An antibody Fv against a gamma-butyrobetaine hydroxylase-like domain

The target was a gamma-butyrobetaine hydroxylase-like N-terminal domain-containing protein, possibly represented here by a single domain.

Target sequence: MTTSTPNVTDLKLKRKSRILEISFDNGEQYQLTCEMLRVYSPSAEVHGHGNPKLVTHKKNVNITRIEPVGNYAVKIVFDDGHDTGLFSWQVLYDLATHQVELWEKYLARLRAEKASREPLIAMNIKYN

Starting Fv: VH: QVQLVQSGAEVKKPGSSVKVSCKASGGSSDIDNISWVRQAPGQGLEWMGRIITDIGFINYAQKFQGRVTITADKSTSTAYMELSSLRSEDTAVYYCARVLSDDKTFAPFLDYWGQGTLVTVSS VL: DIQMTQSPSSVSASVGDRVTITCRASQGINNHLAWYQQTPGKAPKLLIYAASTLQSGVPSRFSGSGSGTDFTLTISSLQPEDFATYYCQQSNGLLWTFGPGTKVDIK

Predicted complex (target, then binder):
Amino acid sequence: MTTSTPNVTDLKLKRKSRILEISFDNGEQYQLTCEMLRVYSPSAEVHGHGNPKLVTHKKNVNITRIEPVGNYAVKIVFDDGHDTGLFSWQVLYDLATHQVELWEKYLARLRAEKASREPLIAMNIKYN
Amino acid sequence: QVQLVQSGAEVKKPGSSVKVSCKASGGSSDIDNISWVRQAPGQGLEWMGRIITDIGFINYAQKFQGRVTITADKSTSTAYMELSSLRSEDTAVYYCARVLSDDKTFAPFLDYWGQGTLVTVSS
Amino acid sequence: DIQMTQSPSSVSASVGDRVTITCRASQGINNHLAWYQQTPGKAPKLLIYAASTLQSGVPSRFSGSGSGTDFTLTISSLQPEDFATYYCQQSNGLLWTFGPGTKVDIK
Repeated sequence: MTTSTPNVTDLKLKRKSRILEISFDNGEQYQLTCEMLRVYSPSAEVHGHGNPKLVTHKKNVNITRIEPVGNYAVKIVFDDGHDTGLFSWQVLYDLATHQVELWEKYLARLRAEKASREPLIAMNIKYN
Repeated sequence: QVQLVQSGAEVKKPGSSVKVSCKASGGSSDIDNISWVRQAPGQGLEWMGRIITDIGFINYAQKFQGRVTITADKSTSTAYMELSSLRSEDTAVYYCARVLSDDKTFAPFLDYWGQGTLVTVSS
Repeated sequence: DIQMTQSPSSVSASVGDRVTITCRASQGINNHLAWYQQTPGKAPKLLIYAASTLQSGVPSRFSGSGSGTDFTLTISSLQPEDFATYYCQQSNGLLWTFGPGTKVDIK
């Protein structure tokens, strides 16, 4: 028997800490980092054919806006230009309720592929 | 106390647009979460849409999708609702209202309302 | 969209009467229901939110109950100033709806 997914009732962006606070109609509230949302974005760019693409260098990413899609999802626009992920209430709830496990899996994958969360830095830092 | 002060009454011709303003003032004045509601003469309340200003999150009632534009300017503490392609049935009082959420269940509600703006569309 | 109905559409009652207004949602809305009072010529006023929580400054003769699809607003002892139209409003999810209203006339 499939449990019904609760609906999102409110969204609050804590811009300085880069956290999206999500309230659901079942009385639950969760905090997800913008990085978490970015690296698990359910877009064709992230979920390429076969295995999901590892998203890197997003530690400091932030959200610029959130657009509703019908009554069941949102499109989240990130300040790195990514705007192709459709976050259904199911996706948001799954990320929120499994975030510790999913975050550890992401970190393990970064270690295995020797990749980094750190933002890419502009050239010329060495001259000073 | 929160106060929401709306722009004055307007008379418009069919096919034109109207933009109603809603300025927050008072002790906790801000426009973080604002809803727009209208009421045609002798009719009930009709929800039009809502904006969460920090993230530009805007959702509209299906009836108004494509004709209504809700915006906000945080620097002036003012929210706006613009309705285009006006028809005589758009004659109504237009209200802005602040949205709050219940502390325990996060149920949204409209705790403080502006005074209303009468928009008359006459041919 | 979630459809809201109210019953009765109007009622005439005397000062001191107990008045009960019902509101029904076309699908479950948990406790995401608010009640508003509107007197002629004025903006609506919040009475009750989260189905049963009384707004600050609202007289205790007003109470709300219900969850899911069926909700009730009760005025335990009607006063002359309670002549108004009463609206329920669901706020479950992103698309909100008002009920059609219940007009309370005082004899």

Its site lay mainly on strands and adjoining loops. It combined hydrophobic residues (L11, L13, I66, P68, V74 and the helical W89) with polar ones (T9, D10, D25 and Q29). Residues are numbered sequentially along each chain, without an antibody numbering scheme. All structures and binding outcomes were computed, and none was tested by experiment.

The first trial combined VH D103T, VH F106N and VL L95P. Once these mutations were made, the Fv was predicted to grip far more loosely than the starting design. In CDR-H3, F106 had rested against target S23, G27, E28 and Q29, while D103 had no steady partner. L95, in CDR-L3, had touched target N71. The variant had no reliable pose, and the blame could not be divided.

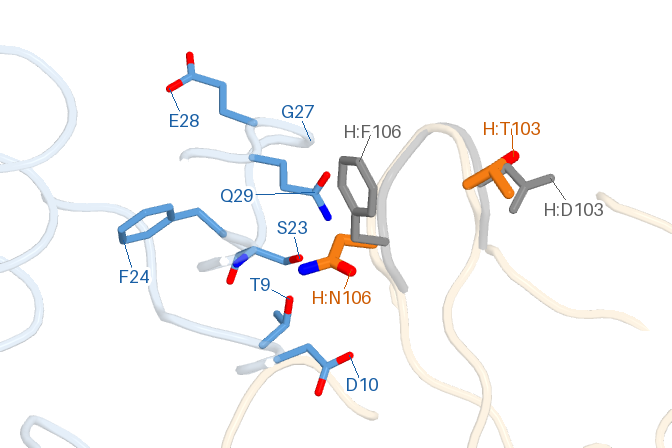
VH F106N and D103T laid onto the earlier pose near target S23 and G27 to Q29, with old side chains gray, new ones orange and target residues blue. Here and below, any dashes link polar atoms that lie close in one sampled model; some don't hold up in repeat predictions, and the text doesn't count them.

The VH T105H, F106P and P108R variant probably bound far worse, according to the prediction. T105 had only grazed target F24 and G27, but P108 had lain against target T9. Moving a proline within CDR-H3 while removing the ring at 106 may have reshaped the loop, though no dependable pose emerged to show it.

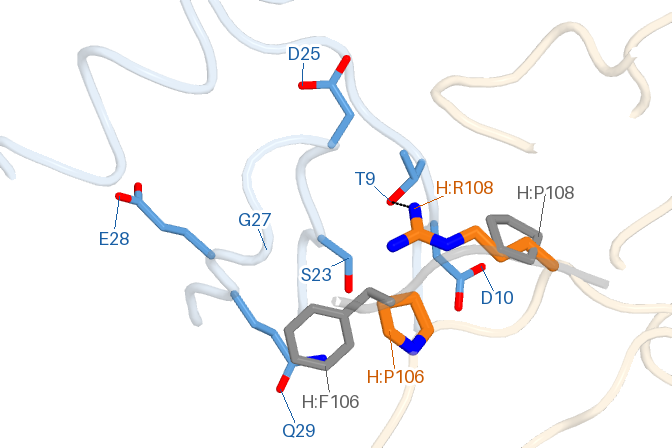
VH F106P and P108R with target T9, S23 and G27 to Q29.

For VH I55M, K104R and F106N, the computed verdict was strongly destabilizing for binding. I55, in CDR-H2, had nestled against target L11, L13 and I66 and shared a backbone hydrogen bond with I66, whereas K104 merely brushed target G27. Two well-engaged side chains changed together, and the resulting complex was too uncertain to interpret.

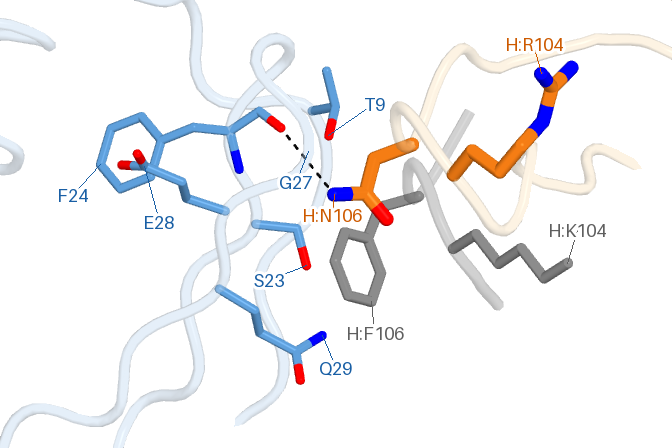
VH F106N and K104R with target S23 and G27 to Q29.

Assessed alone, VH F106W was predicted to fall far short of the running best, still the starting design. Tryptophan preserved aromatic character, yet no credible pose remained. The surface around target G27 perhaps had room for a single ring but not a fused pair.

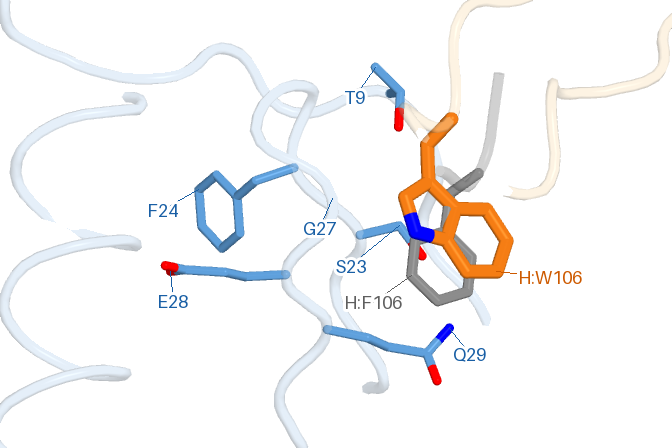
VH F106W with target S23 and G27 to Q29.

The variant carrying VH I58T and VL L95P was modelled as a far worse binder than the running best. I58 had made only glancing contact with target P68. Proline at 95 removed the leucine beside target N71 and would restrict the CDR-L3 backbone, but without a trustworthy pose either mutation could have been responsible.

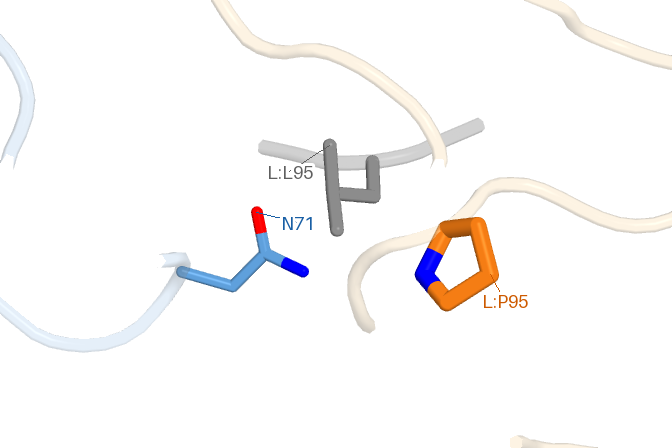
VL L95P with target N71.

With VL H32R, the predicted grip became far looser. The CDR-L1 histidine had sat against target T9 and D25, and its replacement left the Fv without a convincing placement. Arginine might seem a natural partner for aspartate, but a compact ring apparently mattered more here than positive charge.

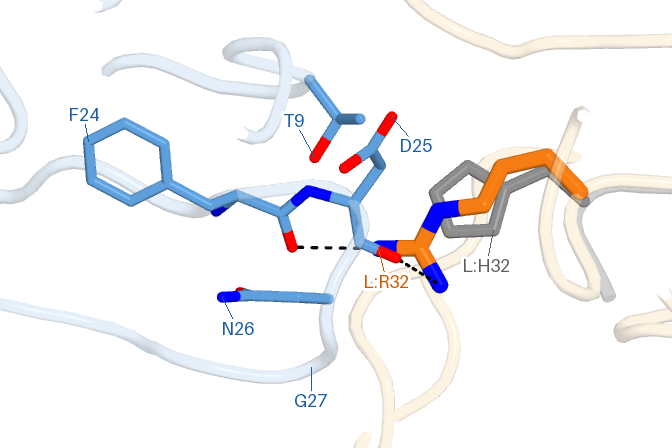
VL H32R with target T9 and F24 to G27.

The VH D54Q, VH I55W and VL N30K variant was likewise expected to bind far worse. D54 had hydrogen-bonded through its backbone to target R15, and N30 had bonded to the backbone of target D25. Tryptophan may have crowded the hydrophobic patch that I55 occupied, although the uncertain pose left the cause open.

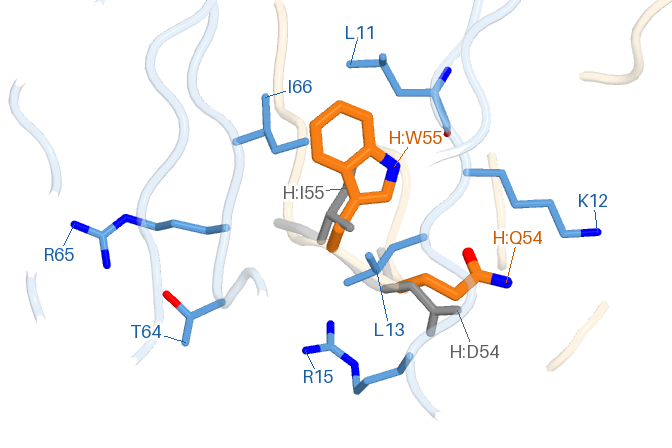
VH I55W and D54Q laid onto the earlier pose near target L11, L13, R15 and I66.

For VL L95Y, the computed verdict was stabilizing, and this variant became the running best. Tyrosine kept leucine's contact with target N71 and added a hydrogen bond to the backbone of target G70. A ring tipped with a hydroxyl plausibly suited this polar loop, offering both surface and a bonding group. The gain came despite the loss of a hydrogen bond from VH R50 to the target T9 backbone.

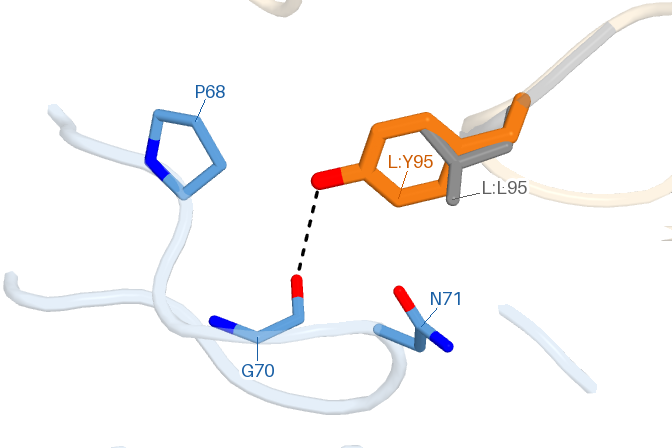
VL L95Y with target P68, G70 and N71.

Assessed together, VH G56R and VL L94F were predicted to outperform the running best by a wide margin, and both were carried forward. Leucine had lain against target W89, whereas phenylalanine also covered target V8, T9, D10 and L11. Arginine only skimmed target R65 and I66, little more than glycine had done. The contacts suggested that the broader ring supplied the gain, but neither mutation was tried alone.

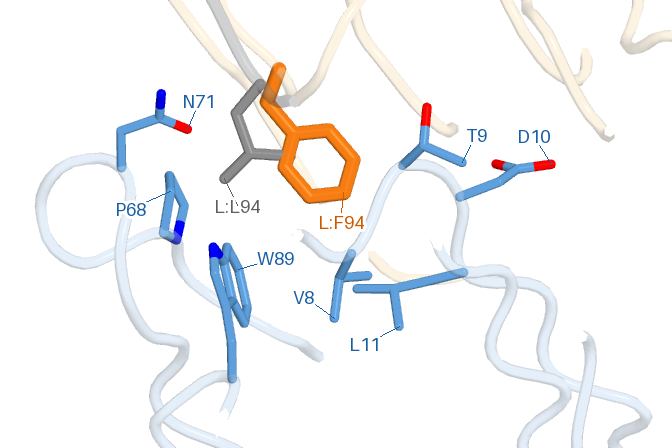
VL L94F with target V8 to L11 and W89.

The variant with VH I58T and VL N92G was, by computation, a far worse binder than the running best. N92, in CDR-L3, had both touched and hydrogen-bonded to target D25, and glycine had no side chain to offer in its place. No reliable pose was found.

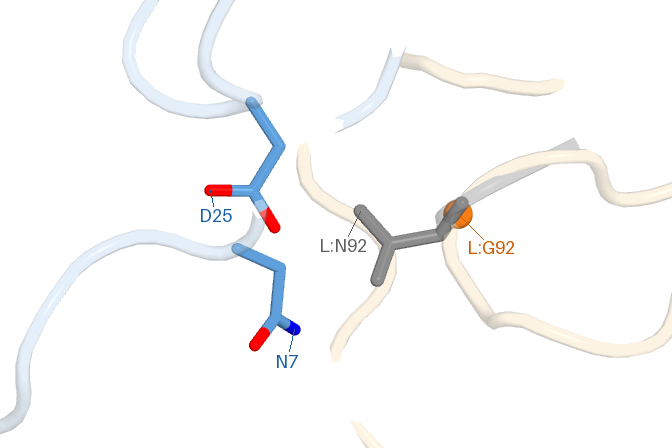
VL N92G laid onto the earlier pose near target N7 and D25.

Once VH R56D and VL H32K were introduced, the Fv was predicted to hold far more loosely, again with no settled pose. Lysine removed the ring beside target T9 and D25, echoing the arginine result. The charge reversal near target R65 could also have contributed.

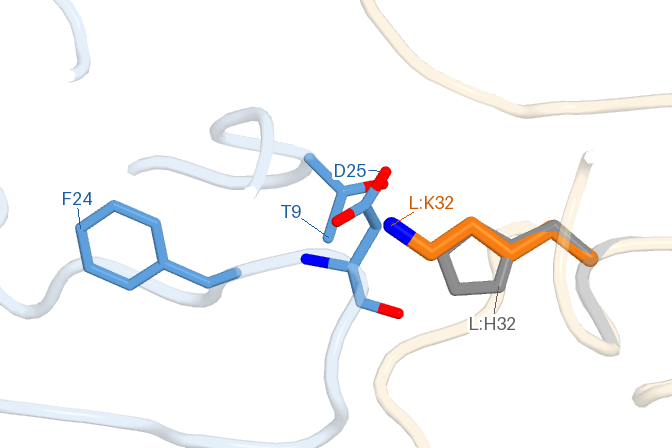
VL H32K laid onto the earlier pose near target T9, F24 and D25.

On its own, VL N92G probably bound worse, the modelling indicated. Glycine only brushed target N7, T9 and D25. The asparagine's hydrogen bond to D25 disappeared, as did one from VL N30, and a regained contact between VH P108 and T9 evidently did not compensate. This milder loss implied that VH I58T had added to the earlier damage, although its slight contact did not explain how.

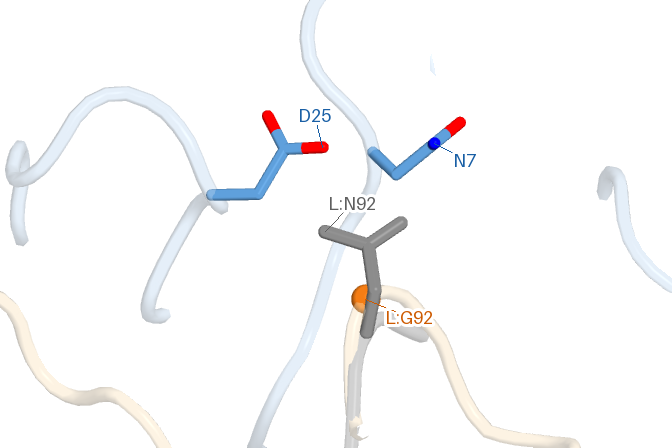
VL N92G with target N7 and D25.

For VH S101R with VL Y95I, the computed verdict was about neutral, and neither was kept. Serine in CDR-H3 had scarcely reached target D10, while arginine formed a salt bridge with it. Isoleucine, however, lost the bond to target G70 and most of the contact with N71, and VL N30 and N92 each lost a bond to target D25. Gains and losses may have cancelled.

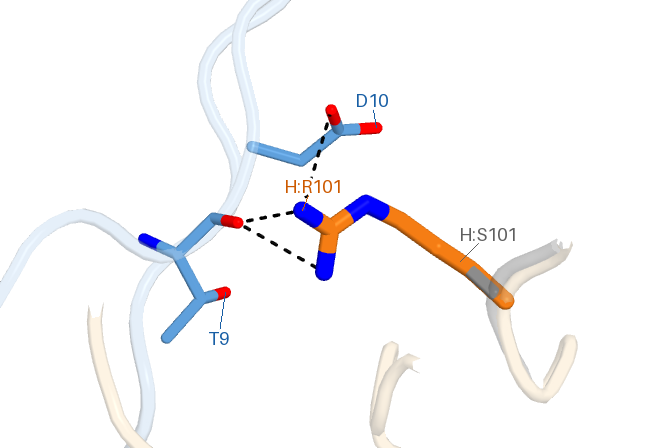
VH S101R with target T9 and D10.

Assessed as a pair, VH F57L and T105L were predicted to underperform the running best badly. The CDR-H2 phenylalanine had spanned target L11, I66, E67, P68 and V74, whereas leucine retained only I66. Position 105 stayed peripheral, and VL F94 lost contact with target T9 and D10. Despite a few new contacts elsewhere, the uncovered hydrophobic patch was the likeliest cause.

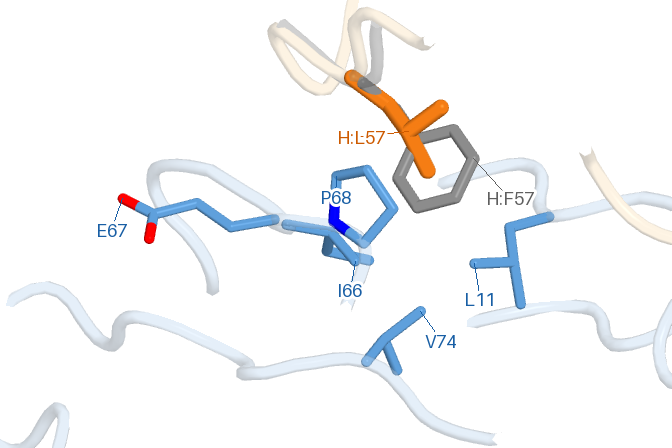
VH F57L with target L11, I66, E67, P68 and V74.

The variant combining VH N59S, VH F106H and VL N30H was modelled as a better binder than the running best, and replaced it. H106 gave up target E28 but stayed against S23, G27 and Q29, adding a hydrogen bond to Q29. A small polar ring plausibly suited that polar surface. H30 lost the bond to the target D25 backbone, kept another to D25 and reached N26, while S59 shed a faint contact with target P68. Elsewhere, VH R50 regained its salt bridge with target D10, and VL H32 and the VL S91 backbone bonded to target T9. No single mutation could be credited.

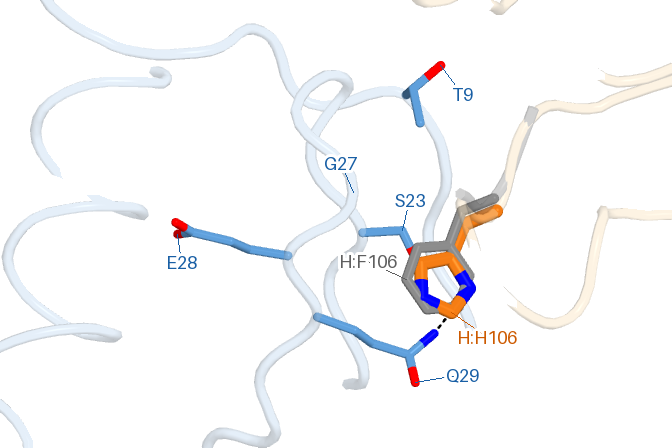
VH F106H with target S23 and G27 to Q29.

This was the best design overall, predicted to bind far better than the start through a confidently modelled interface. It carried VH G56R, N59S and F106H, and VL N30H, L94F and L95Y.

Final Fv: VH: QVQLVQSGAEVKKPGSSVKVSCKASGGSSDIDNISWVRQAPGQGLEWMGRIITDIRFISYAQKFQGRVTITADKSTSTAYMELSSLRSEDTAVYYCARVLSDDKTHAPFLDYWGQGTLVTVSS VL: DIQMTQSPSSVSASVGDRVTITCRASQGIHNHLAWYQQTPGKAPKLLIYAASTLQSGVPSRFSGSGSGTDFTLTISSLQPEDFATYYCQQSNGFYWTFGPGTKVDIK

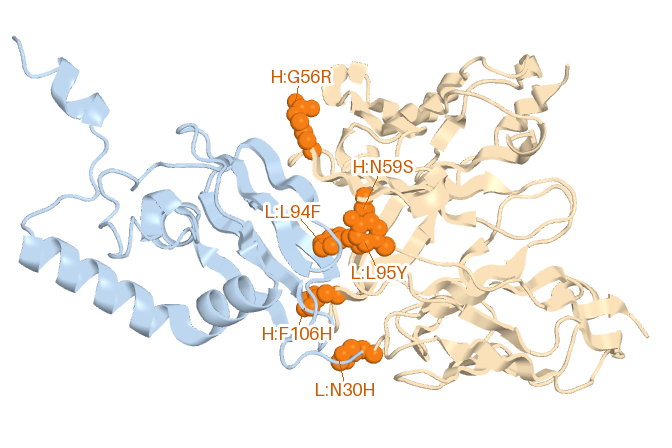
The final complex, with the target pale blue, the Fv pale orange and side chains differing from the start as orange spheres.

The predictions favored covering the target's hydrophobic surface with VH I55, VH F57 and VL F94, and reaching its G70 backbone with tyrosine at VL 95. Around target T9 and D25, they favored compact hydrogen-bonding side chains: histidine at VL 30 and 32, and asparagine at VL 92. Target D10 was met by a salt bridge from VH R50 and a hydrogen bond from VH S101, while VH 106 suited a single ring, phenylalanine or histidine.

The clearest things to avoid were tryptophan at VH 106, arginine at VL 32 and glycine at VL 92. Shrinking VH F57, putting lysine at VL 32 and placing proline at VH 106 or VL 95 were also disfavored, though only in combination with other mutations.